The target was Cmr5 from Myxococcota, a protein associated with the type III-B CRISPR RAMP module. Its binding site was a mostly helical surface where basic side chains surrounded small polar and nonpolar ones.

Target sequence, possibly one domain of the protein: MTRTEISRRLRPHRRVLVVAAEAALDRAYANGDDTQPPSKTQFSRLVNLCGEATCAEELENYLRYQAGRSAKGGRDDWRMGFVDIIVKAINEALEKEIDLGELGREDQDLARVEAWRLYATYLARAYTYRDAVAKSSRWGGRHAR

Starting sequence of the 63-residue minibinder: SPKERGEAAHDALFEWLLDNPGHPRGSRILEELIEALEANDDEAIRRITREVYDFLREEAAAQ

All structures and outcomes here reflect a computational prediction of the interface, and none was measured in a laboratory.

At the start, binder helix 1 placed His10 against target Thr41 and Ser44, Asp11 against Lys40, Phe14 against Ser44, Val47 and Ala124, and Leu18 against Arg117 and Thr121. Binder helix 2 met target Asn48 through Ser27 and Leu30, and target Arg45 through Glu31, Ile34 and Glu38. Each variant was compared with the reference, the best design up to that point.

The substitution E38M, in helix 2, was predicted to diminish binding. Binder Glu38 had formed a salt bridge with target Arg45 and a hydrogen bond with Gln42, despite lying near the like charge of Asp76. With methionine, the binder could not be placed reliably, suggesting that those polar bonds outweighed any repulsion. The starting design remained the reference.

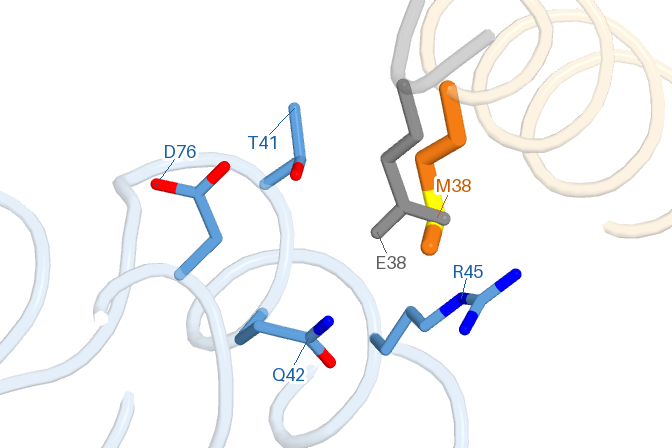
E38M is shown with the old side chain in gray, the new one in orange, and target Thr41, Gln42, Arg45 and Asp76 in blue. Dashes in these pictures mark polar contacts in a single prediction; the text counts only contacts that most of the models share.

Combining E15D, L18R and E38K gave a large predicted loss and no dependable model of the complex. The variant shortened an acid near target Arg125 and put positive charges where the binder had met target Arg117 and Arg45. Repulsion was a plausible cause, although no single substitution could be blamed.

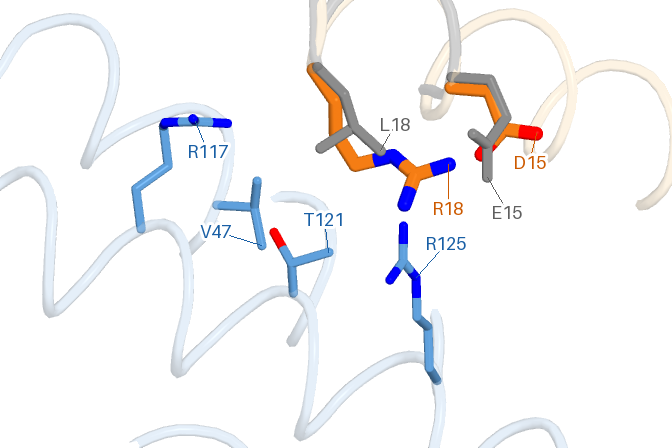
L18R and E15D are shown with target Val47, Arg117, Thr121 and Arg125.

L18A, in helix 1, was predicted to boost binding and entered the reference. Alanine kept the backbone hydrogen bond to target Arg117 but gave up leucine's contact with Thr121. Binder Phe14 now reached that threonine, His10 met target Lys40, and Glu15 formed a salt bridge with target Arg125, while binder Ser27 and Leu30 loosened their hold on target Asn48. A smaller side chain may have let helix 1 settle more comfortably.

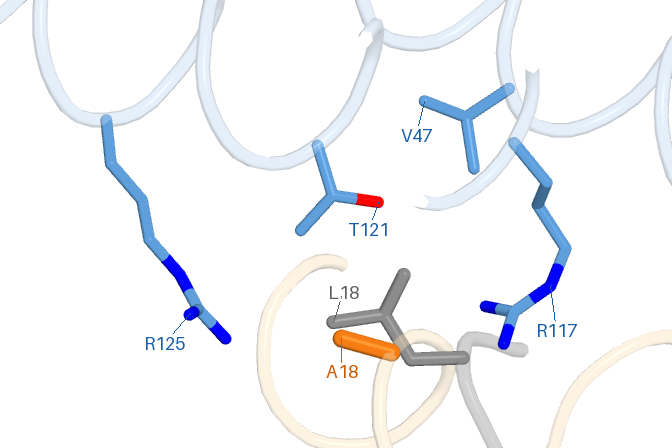
L18A is shown with target Val47, Arg117, Thr121 and Arg125.

A predicted loss followed from E15Q, also in helix 1. Glutamine resembles glutamate in size but is neutral, and the salt bridge to target Arg125 faded to a glancing contact. Extra packing between binder Glu31 and target Arg45 apparently did not compensate.

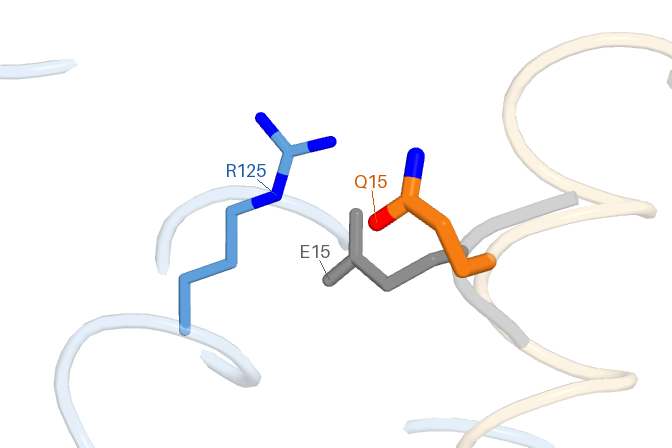
E15Q is shown beside target Arg125.

Together, S27V, E31K and E38L were predicted to diminish binding sharply, and the binder's placement became uncertain. Both acids that had paired with target Arg45 were gone, one replaced by a positive charge, and valine removed a hydroxyl near target Asn48. Lost charge pairing seemed the likeliest cause, but the effects were not separable.

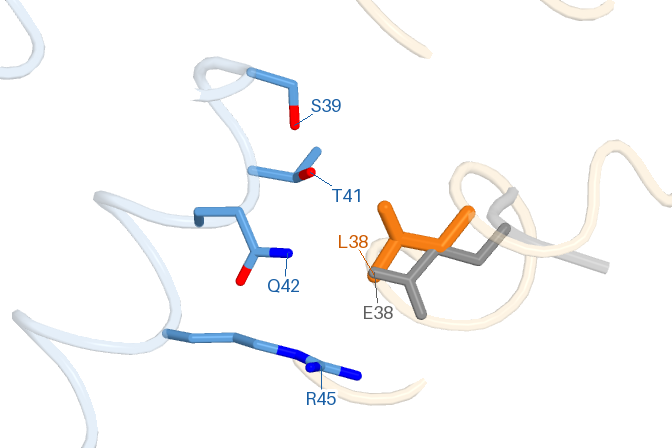
E38L is shown with target Ser39, Thr41, Gln42 and Arg45.

E35D, in helix 2, brought a predicted gain and was carried forward. Binder Glu35 had only grazed target Arg45, whereas aspartate formed a salt bridge with it, and binder Glu31 added a hydrogen bond to target Asn48. The shorter side chain presumably held the same charge in a better position.

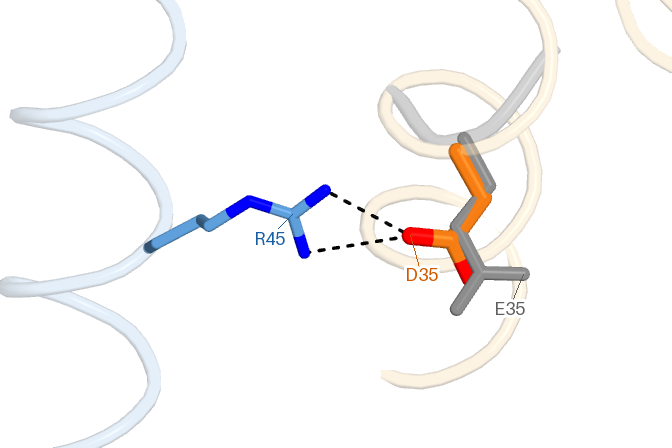
E35D is shown beside target Arg45.

N40K left predicted binding essentially unchanged and was not kept. Neither asparagine nor lysine at this binder loop position made lasting contact with the target, which probably explained why the added charge was tolerated.

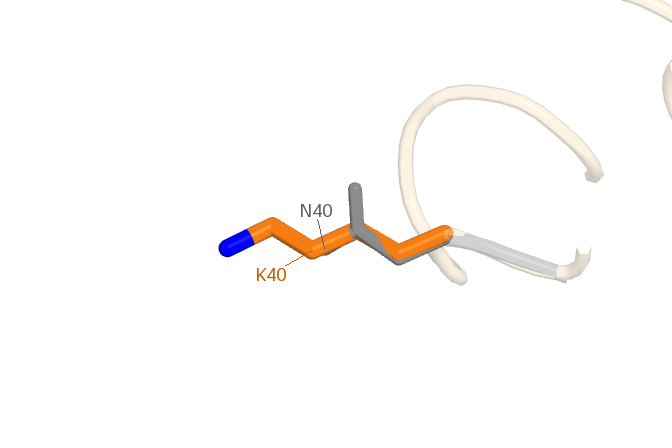
N40K is shown with no target residue close enough to draw.

Repeated on the reference containing Asp35, E15Q was again predicted to diminish binding. The salt bridge to target Arg125 once more dwindled to a marginal contact. No other contact changed this time, strengthening the inference that the charge itself mattered.

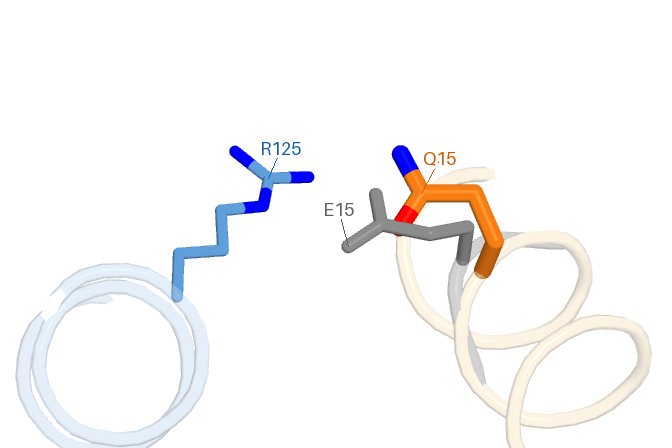
E15Q is shown with target Arg125.

The variant with L17N, E31W and I34W produced a large predicted loss. Binder Glu31 had bonded to target Arg45 and Asn48, Ile34 had rested on target Thr41 and Arg45, and Leu17 had just brushed target Asn48. The tryptophans may have crowded this patch while removing a useful charge, but no trustworthy bound arrangement emerged to show it.

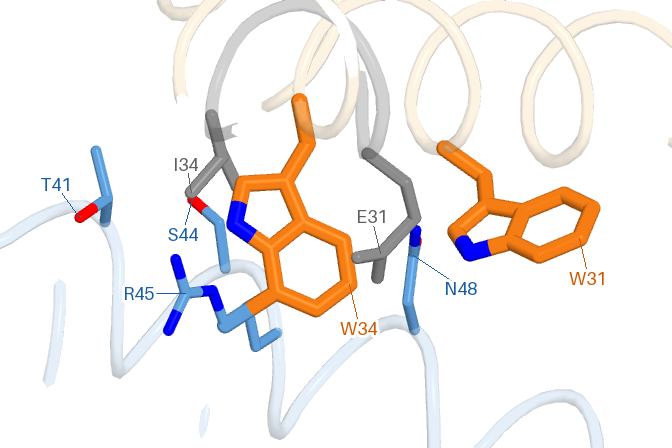
I34W and E31W are shown with target Thr41, Ser44, Arg45 and Asn48.

D19E, L30M and I45M were jointly predicted to boost binding, and all three joined the reference. Binder Leu30 had only skimmed target Ser44 and Asn48, while the longer, flexible methionine packed against both, although binder Phe14 lost its packing with target Val47. Binder positions 19, in helix 1, and 45, in helix 3, had no persistent target contact before or after. Met30 was thus the most visible change, but its contribution was not isolated.

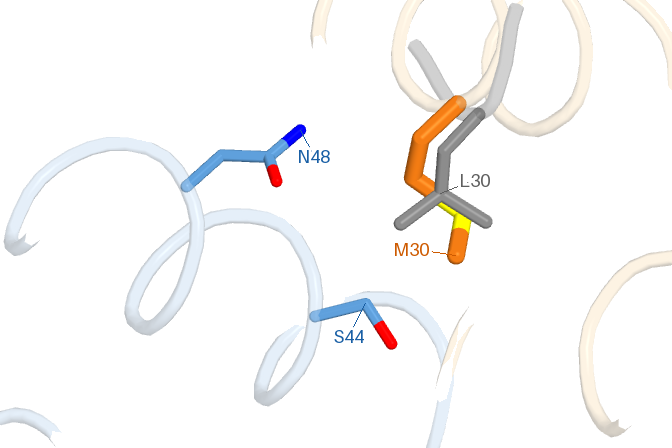
L30M is shown with target Ser44 and Asn48.

Restoring leucine with A18L caused a large predicted loss. Leucine kept the backbone hydrogen bond to target Arg117 and regained packing with Thr121, so the contacts alone did not explain the result. Taken with L18A, it suggested that bulk here carried a cost even when the binder's Glu15 salt bridge survived.

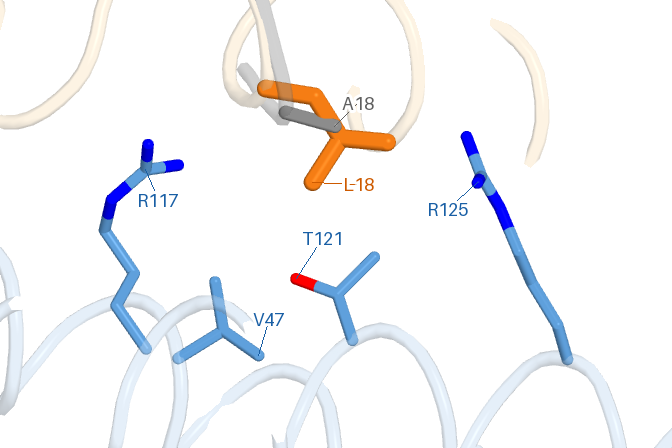
A18L is shown with target Val47, Arg117, Thr121 and Arg125.

E15D, M30L and D35K in combination were predicted to diminish binding greatly. Binder Asp15 no longer reached target Arg125, Leu30 made only faint contact with target Ser44 and Asn48, and Lys35 replaced a salt bridge to target Arg45 with a like charge. Any of these could have contributed, and the return of binder Phe14 to target Val47 did not rescue the variant.

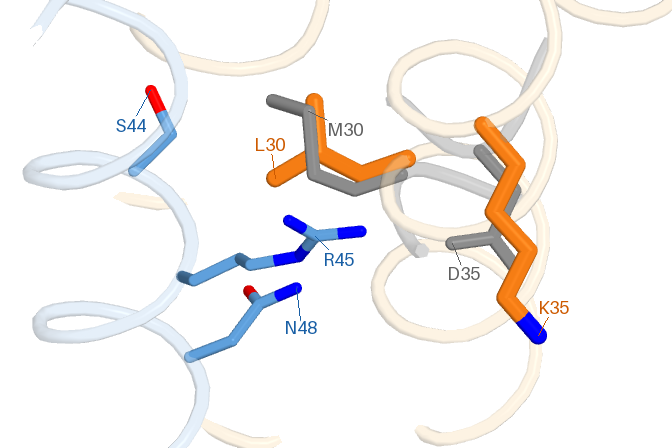
M30L and D35K are shown with target Ser44, Arg45 and Asn48.

For M30F, the result was a predicted loss. Phenylalanine still lay against target Ser44 and Asn48, but target Thr41 lost its packing with binder His10 and gained a hydrogen bond with binder Glu38. The rigid ring may have shifted the helices where methionine could adapt to the surface.

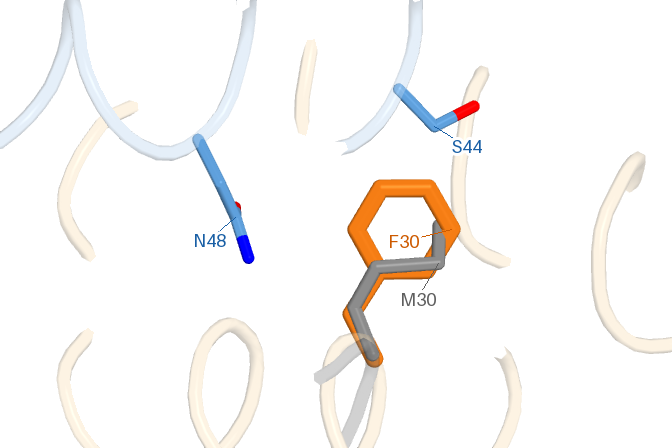
M30F is shown with target Ser44 and Asn48.

A variant carrying D11S, L37M and E38D was predicted to diminish binding. Binder Ser11 offered target Lys40 a hydrogen bond in place of a salt bridge. Binder Met37 packed more fully against target Thr41, and Asp38 kept its bonds to target Gln42 and Arg45 while adding hydrogen bonds to Thr41 and, through backbone, Arg75. The lost charge at position 11 may have outweighed these additions, though it was not tested alone.

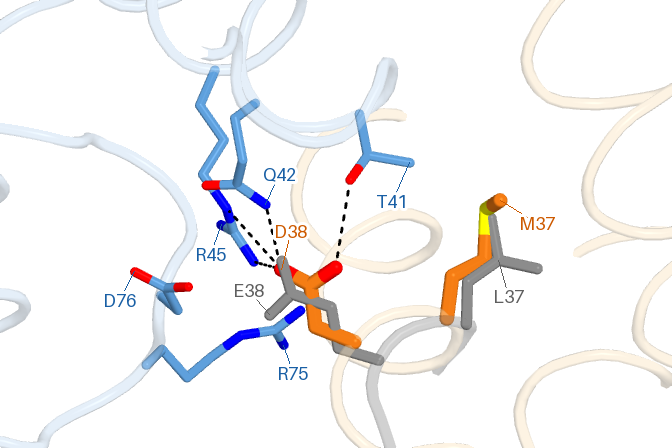
E38D and L37M are shown with target Thr41, Gln42, Arg45, Arg75 and Asp76.

D35H led to a predicted loss. Histidine, bulkier and mostly neutral, scarcely met target Arg45, and binder Glu31 lost its salt bridge to that arginine too. Binder Ser27 and Met30 also lost contacts with target Asn48, suggesting that Asp35 helped to seat much of helix 2.

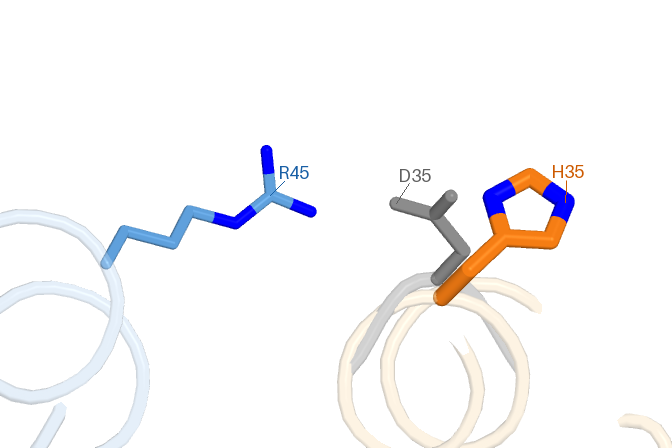
D35H is shown beside target Arg45.

Neutralizing three acids with E15Q, E31A and D35A was predicted to diminish binding severely. Binder Gln15 held target Arg125 by only a hydrogen bond, and neither alanine could pair with target Arg45. Packing also slipped between binder His10 and target Thr41, and between binder Met30 and target Ser44. The result was consistent with the single substitutions that had removed charge at positions 15 and 35.

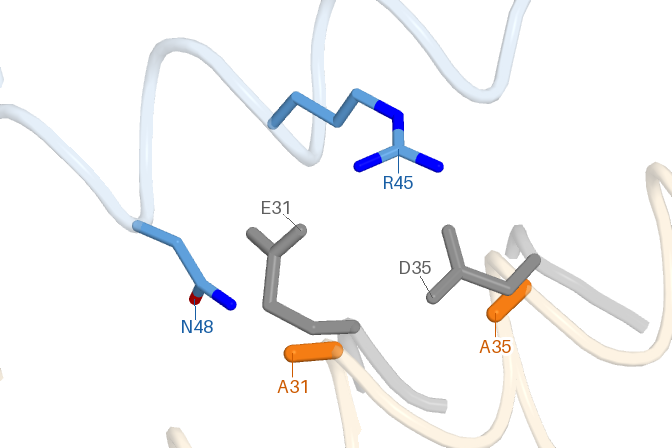
E31A and D35A are shown with target Arg45 and Asn48.

The best design carried L18A, D19E, L30M, E35D and I45M. It showed a large predicted gain over the start, and its interface was modelled with confidence.

Final sequence: SPKERGEAAHDALFEWLAENPGHPRGSRIMEELIDALEANDDEAMRRITREVYDFLREEAAAQ

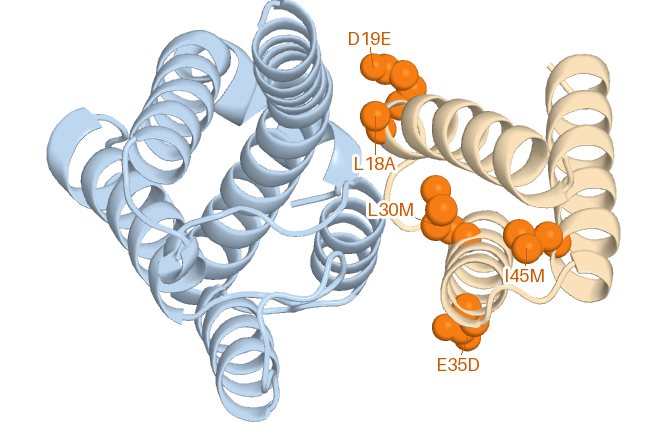
The final complex is shown with the target in pale blue, the binder in pale orange, and side chains that differ from the start as orange spheres.

Overall, the predictions favored a binder with acids placed to meet the target's basic residues: Asp11 for target Lys40, Glu15 for target Arg125, and Glu31, Asp35 and Glu38 around target Arg45. Length appeared to matter as well as charge, with glutamate reaching its partner from position 15 and aspartate fitting better at 35. Between these charges, binder His10, Phe14 and Ile34 supplied packing, Pro21 rested against target Arg3 and Arg117, and Ser27 made a backbone hydrogen bond with target Asn48. The predictions also preferred a small side chain at binder position 18 and flexible methionine over phenylalanine at 30. They disfavored neutralizing the acids at 15, 35 or 38, as well as combinations that put positive charges or tryptophans beside the target's arginines, and added contacts alone did not ensure a predicted gain.